Engineer: The target is a tetratricopeptide repeat protein from Oscillatoriales, with this sequence: RRGEARTLNNIGNVYDSLGEKQQALDYYNQALPLFRAVGDRRGEARTLNNIGNVYDSLGEKQQALDYYNQALPLFRAVGDRR

The starting minibinder is: SARAAVAGMTLQDLRDIHRHAGPPFERALREVEEILRRTGDPEAARKVRFLRDLLPILRAALEGRPPFPND

Computed backbone of the complex, before any changes:
């Protein structure tokens, strides 16, 4: 549930730090629907932003922008700055 | 560094990570150690150091010990 989503996102962060970008994406993509299912908009936004950062590090600028654009309205809905 | 990557995580976060991904991380360490032995790749060396630092942190959290045993 929320705890599982947080754990999957945390594992993604560890793989990203390790330099294993595809594995990071795999874990973020598992976390994303779980955050959605429990209505955790902040968790969803952070995970989308993390996915964007991975694509940016891979040079995939348009894909990174697509994910950042998905995160932005969720951050606004929970009061975070752009 | 592994310590930086898990900074701000609670003891429960670390336990949950170990439960979910502990064996995959241990397997990854063995694989990267073989790559390092075979090729001497500096990136493989970095990953070996990262995983060797990470796994004791996760094990300590599982066992209730302080997560930073050396340094």

Analyst: All structures and binding outcomes here are predicted rather than measured.

Engineer: What does D16Q/E43F in the binder do to binding?

Analyst: Neutral, by prediction, so the starting design remains the incumbent. Gln16, in the binder's second helix, rests against target Thr7 as Asp16 does. In the third helix, Glu43 only grazes target Leu18, and Phe43 finds no lasting partner. Binder Arg46 also loses its hydrogen bond to the Leu18 backbone, at no apparent net cost.

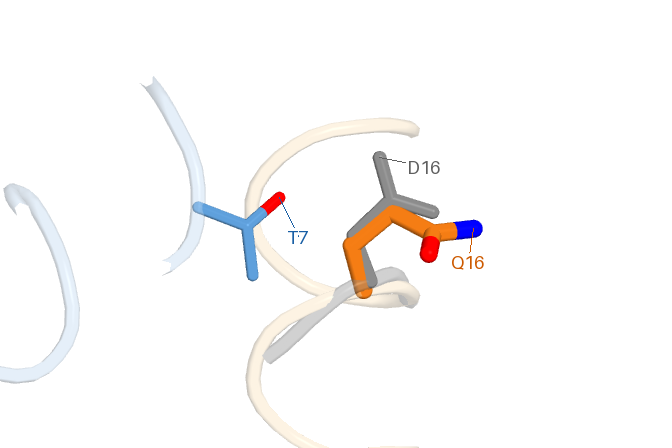
D16Q beside target Thr7, with the old side chain gray, the new one orange and the target blue. Only one of the repeated predictions is pictured each time, with dashes for its possible hydrogen bonds; the text goes by what most predictions agree on, which may be fewer bonds.

Engineer: How should E43M/K47V rank against the incumbent?

Analyst: Far below it in predicted binding. Lys47, in the binder's third helix, lies against target Leu18 and forms a salt bridge with target Glu20. Valine has neither that reach nor that charge, which may explain the drop. However, the variant has no reliable bound structure, and the two mutations aren't separated.

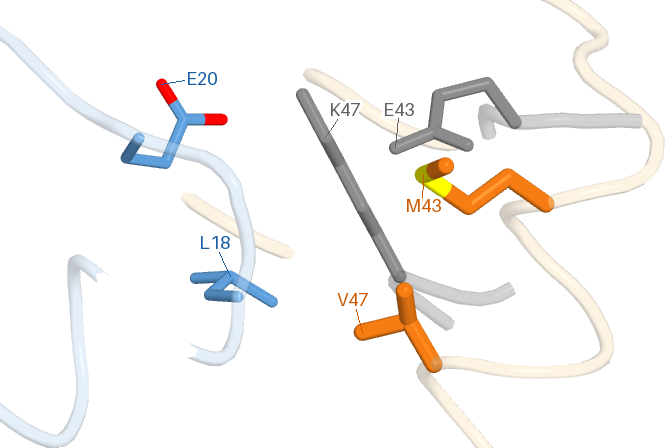
E43M/K47V overlaid on the incumbent's pose, with target Leu18 and Glu20.

Engineer: Is R46I worth pursuing?

Analyst: Not for binding, which is predicted to stay about the same. Arg46, in the binder's third helix, hydrogen-bonds to the backbone of target Ser17 and Leu18. Isoleucine makes no stable contact, so those bonds appear dispensable. The incumbent stays.

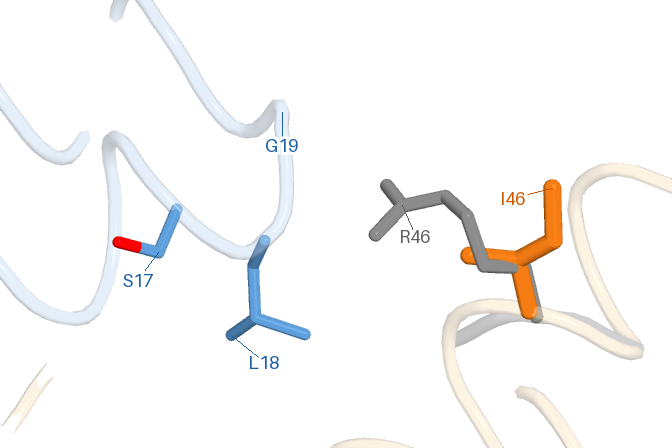
R46I near target Ser17, Leu18 and Gly19.

Engineer: Quick check on D16H/A21L: gain, loss or wash?

Analyst: A large predicted loss. In the incumbent's second helix, Asp16 meets target Thr7 and Ala21 sits against target Ile11. Both replacements are bulkier and might crowd that face, but the variant can't be placed with confidence, and neither mutation can be singled out.

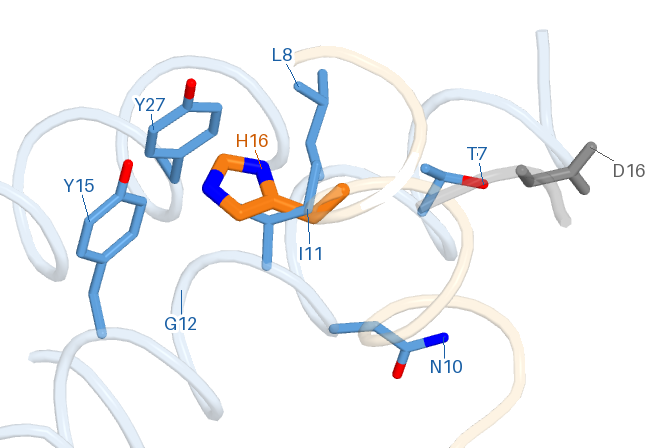
D16H overlaid on the incumbent's pose, with target residues including Thr7, Asn10 and Ile11.

Engineer: After D16N/R46Y, does binding go down, go up or stay level?

Analyst: It is predicted to go down sharply. The mutations replace the binder residues touching target Thr7 and the Ser17 and Leu18 backbone, and no dependable binding arrangement emerges. Position 46 tolerates isoleucine, which casts suspicion on Asn16, though a tyrosine ring could bring its own trouble.

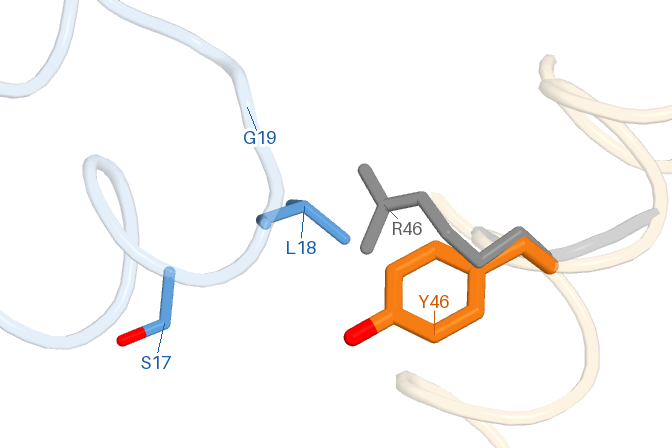
R46Y superimposed on the incumbent's pose, beside target Ser17, Leu18 and Gly19.

Engineer: Should I be worried or hopeful about D16N alone?

Analyst: Worried, as predicted binding is far worse. This mutation is enough to leave the binder's placement uncertain, without Tyr46. Asparagine is close to aspartate in size but uncharged, so lost charge is a tempting explanation. Yet glutamine is also uncharged and is tolerated in D16Q/E43F. The contact with target Thr7 doesn't explain the difference.

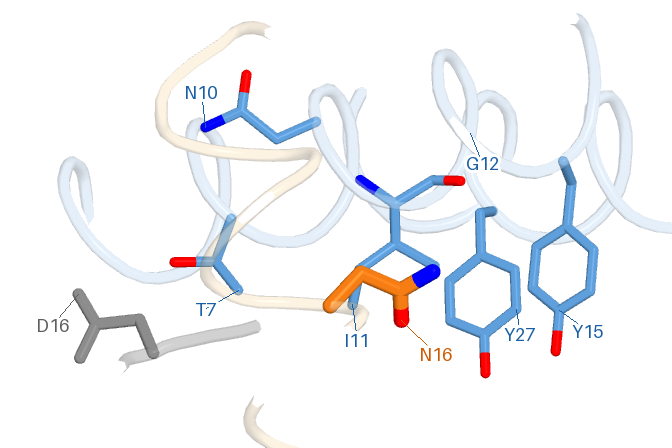
D16N overlaid on the incumbent's pose, with target residues including Thr7, Asn10 and Ile11.

Engineer: What's the effect of A28R/K47R on binding?

Analyst: Positive, by prediction, and this variant becomes the incumbent. Ala28, in the binder's second helix, has no regular partner, whereas Arg28 reaches target Glu20 for a salt bridge. Arg47 keeps the lysine's contact with target Leu18 and its bridge to Glu20, while adding packing against Glu20 and a hydrogen bond to the target's Gly19 backbone. Arginine's broad, positive tip can engage several oxygens at once, which probably suits this acidic loop. Either mutation, or both, could supply the gain.

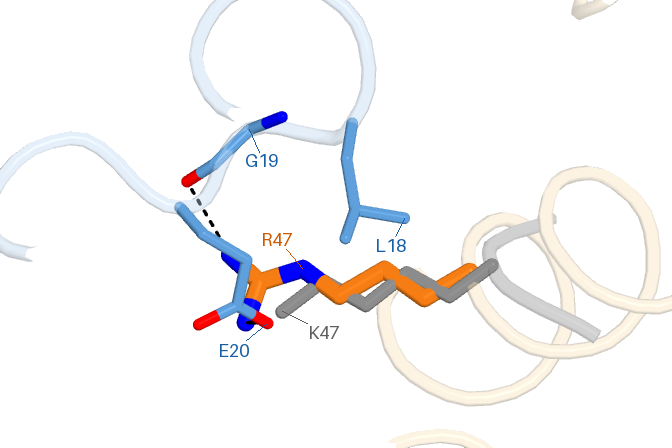
K47R with target Leu18, Gly19 and Glu20.

Engineer: Where does E43D/F50Q rank against the new incumbent?

Analyst: Far below it in predicted binding. Phe50, in the binder's third helix, covers target Val14, Ser17 and Leu18, while Glu43 only brushes Leu18. Trading an aromatic ring for a polar amide over a largely hydrophobic patch is the likelier cause. That remains an inference, since the mutations come together and yield no trustworthy complex.

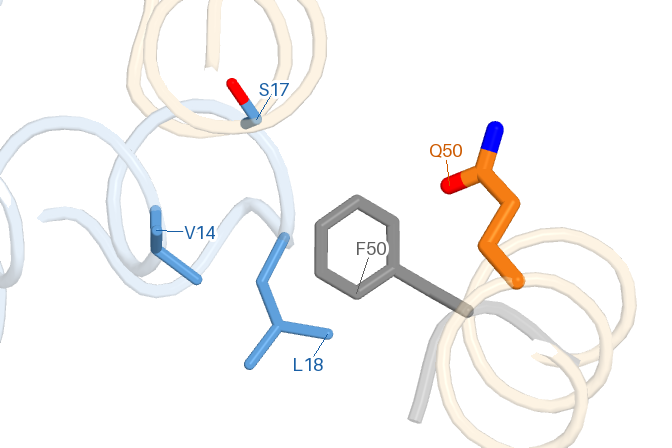
F50Q superimposed on the incumbent's pose, with target Val14, Ser17 and Leu18.

Engineer: Is L51Y/L54V worth taking further?

Analyst: No, it is expected to bind far worse. Both sites are in the binder's third helix. Tyr51 still meets target Leu18, but the shorter Val54 loses the leucine's contact with target Val14, and binder Arg47 no longer rests on Leu18. The two leucines may simply fit this hydrophobic surface better, though their shares are unresolved.

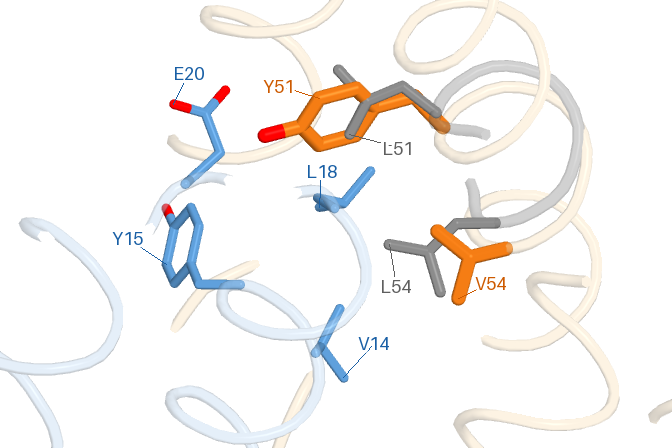
L51Y/L54V with target Val14, Tyr15, Leu18 and Glu20.

Engineer: Is F50Y a gain, a loss or a wash?

Analyst: A predicted wash, so Phe50 stays. Tyrosine preserves the ring's packing against target Val14, Ser17 and Leu18, and adds hydrogen bonds to Ser17 and the Val14 backbone. Those bonds may only repay the cost of taking a hydroxyl out of water, leaving the ring as the useful part.

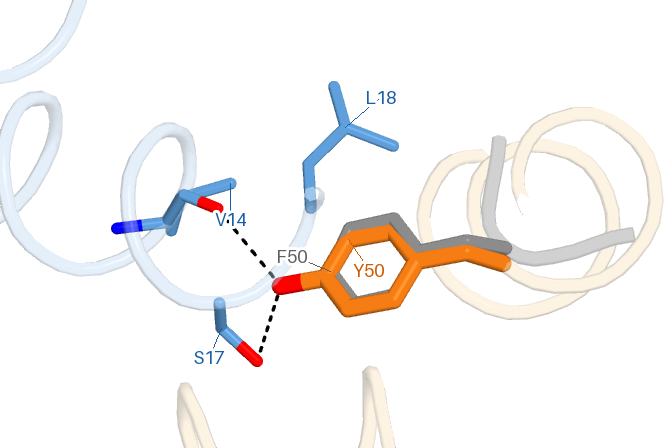
F50Y beside target Val14, Ser17 and Leu18.

Engineer: Which way does binding move after P24A, if at all?

Analyst: It is predicted to go up, and Ala24 joins the incumbent. Proline and alanine both just skim target Tyr15, so the contacts don't account for it. The site lies in the binder's second helix, and alanine might steady that helix by supplying the backbone hydrogen-bond donor that proline lacks.

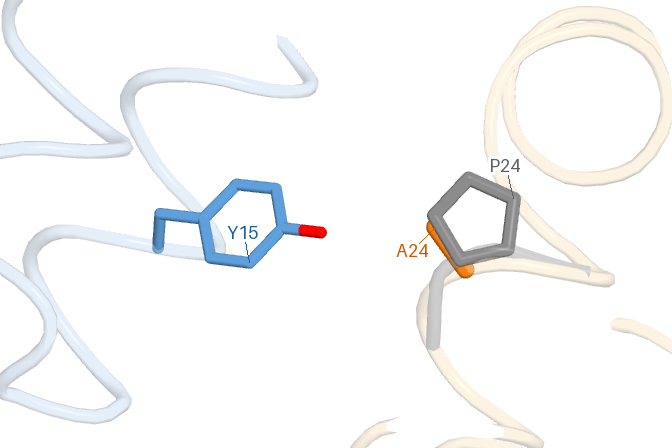
P24A near target Tyr15.

Engineer: Should D13I/R46V concern me or encourage me?

Analyst: It should concern you, because binding is predicted to worsen greatly. Asp13, in the binder's second helix, forms a salt bridge with target Arg6 that isoleucine cannot make, and the variant has no convincing docked position. Since R46I gives up the arginine's hydrogen bonds harmlessly, the lost bridge is the stronger suspect, although D13I isn't isolated.

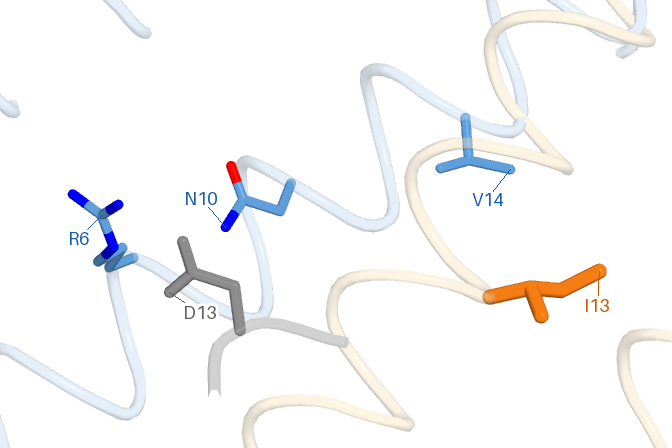
D13I overlaid on the incumbent's pose, with target Arg6, Asn10 and Val14.

Engineer: How does R47L/L51F affect binding?

Analyst: Negatively, and the predicted drop is large. Binder Leu47 hardly reaches target Leu18 and Glu20, and it cannot reproduce the arginine's salt bridge or its bond to the Gly19 backbone. Binder Phe51 keeps contact with Leu18. Together with E43M/K47V, this suggests that position 47 needs a long, positive side chain. Still, both variants with a ring at 51 also fare badly, so bulk there may contribute.

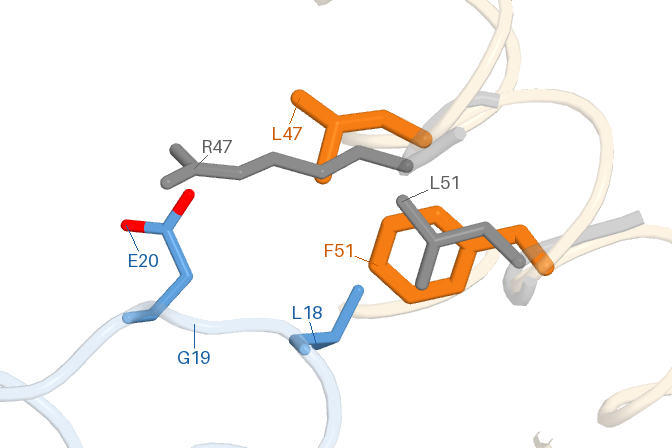
R47L/L51F with target Leu18, Gly19 and Glu20.

Engineer: How does A5H/F25I compare with the incumbent?

Analyst: It ranks far below in modelled binding. His5, in the binder's first helix, turns a faint contact with target Ser17 into packing and a hydrogen bond. In the second helix, however, Phe25 lies against target Val14 and Tyr15, whereas Ile25 merely grazes Tyr15. Binder Arg47 also loses its bond to the target's Gly19 backbone. The missing ring plausibly outweighs the new contacts, though His5 could itself be disruptive.

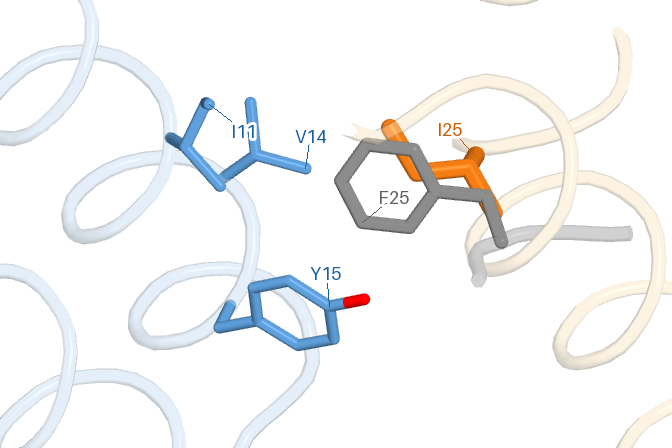
F25I with target Ile11, Val14 and Tyr15.

Engineer: Is H20V/L62A worth pursuing for binding?

Analyst: Yes, it is predicted to bind better and becomes the incumbent. In the binder's second helix, Val20 touches target Thr7 and Ile11, just as His20 does. A compact, nonpolar side chain may suit their methyl groups better than a polar ring. Position 62, in the third helix, has no persistent target contact either way, but an indirect contribution from Ala62 can't be excluded.

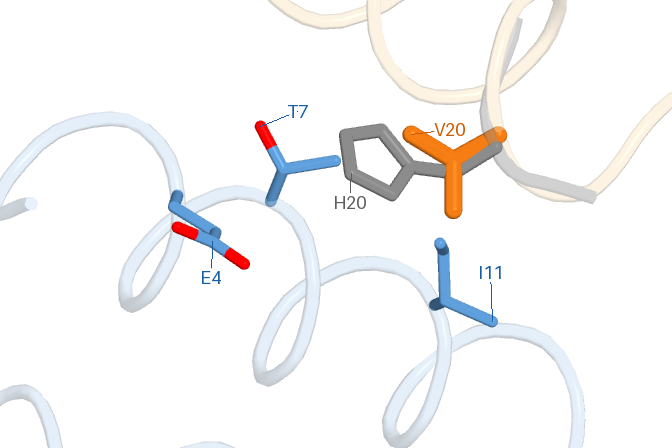
H20V with target Glu4, Thr7 and Ile11.

Engineer: Quick check on R59E: gain, loss or wash?

Analyst: A wash in the predictions, so the incumbent keeps Arg59. Neither side chain at this third-helix site engages the target consistently, which is probably why reversing the charge matters so little.

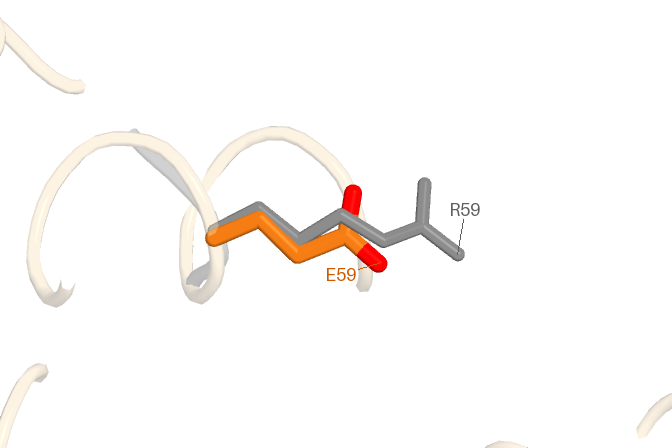
R59E on the binder, with no target residue close enough to be drawn.

Engineer: Which design is best overall?

Analyst: The one carrying H20V/P24A/A28R/K47R/L62A. It ranks far above the start in predicted binding, and its interface is modelled with confidence. Its sequence is: SARAAVAGMTLQDLRDIHRVAGPAFERRLREVEEILRRTGDPEAARRVRFLRDLLPILRAAAEGRPPFPND

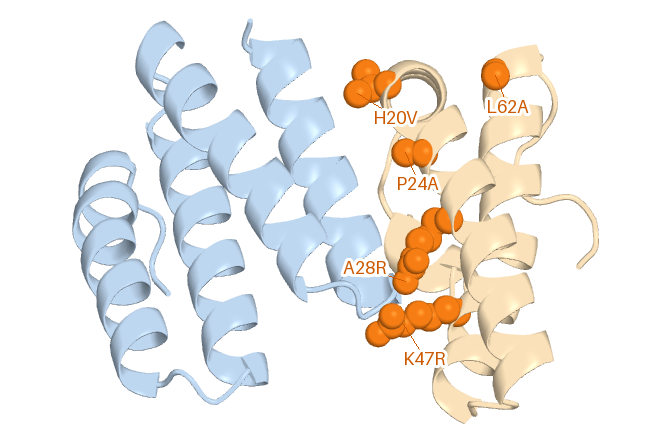
The whole final complex, with the target pale blue, the binder pale orange and the side chains that differ from the start as orange spheres.

Engineer: So what does this target want from a binder?

Analyst: The predictions favor hydrophobic packing flanked by complementary charges. Binder Met9 and Ile17 meet target Asn10, while binder Ile17, Val20 and Ala21 gather around target Ile11. Binder Phe25 covers target Val14 and Tyr15. An aromatic ring at 50, either phenylalanine or tyrosine, spans target Val14, Ser17 and Leu18, with binder Leu51 alongside. On one side, binder Asp13 pairs with target Arg6. On the other, arginines at 28 and 47 engage target Glu20. Alanine is preferred to proline at 24, while 46 and 59 each tolerate a very different residue.

The clearest thing to avoid is asparagine at binder position 16, where aspartate serves well against target Thr7. With less certainty, because the mutations come in pairs, the predictions also disfavor removing the charge at 13 or 47, losing the ring at 25 or 50, adding bulk at 21 or 51, and shortening Leu54.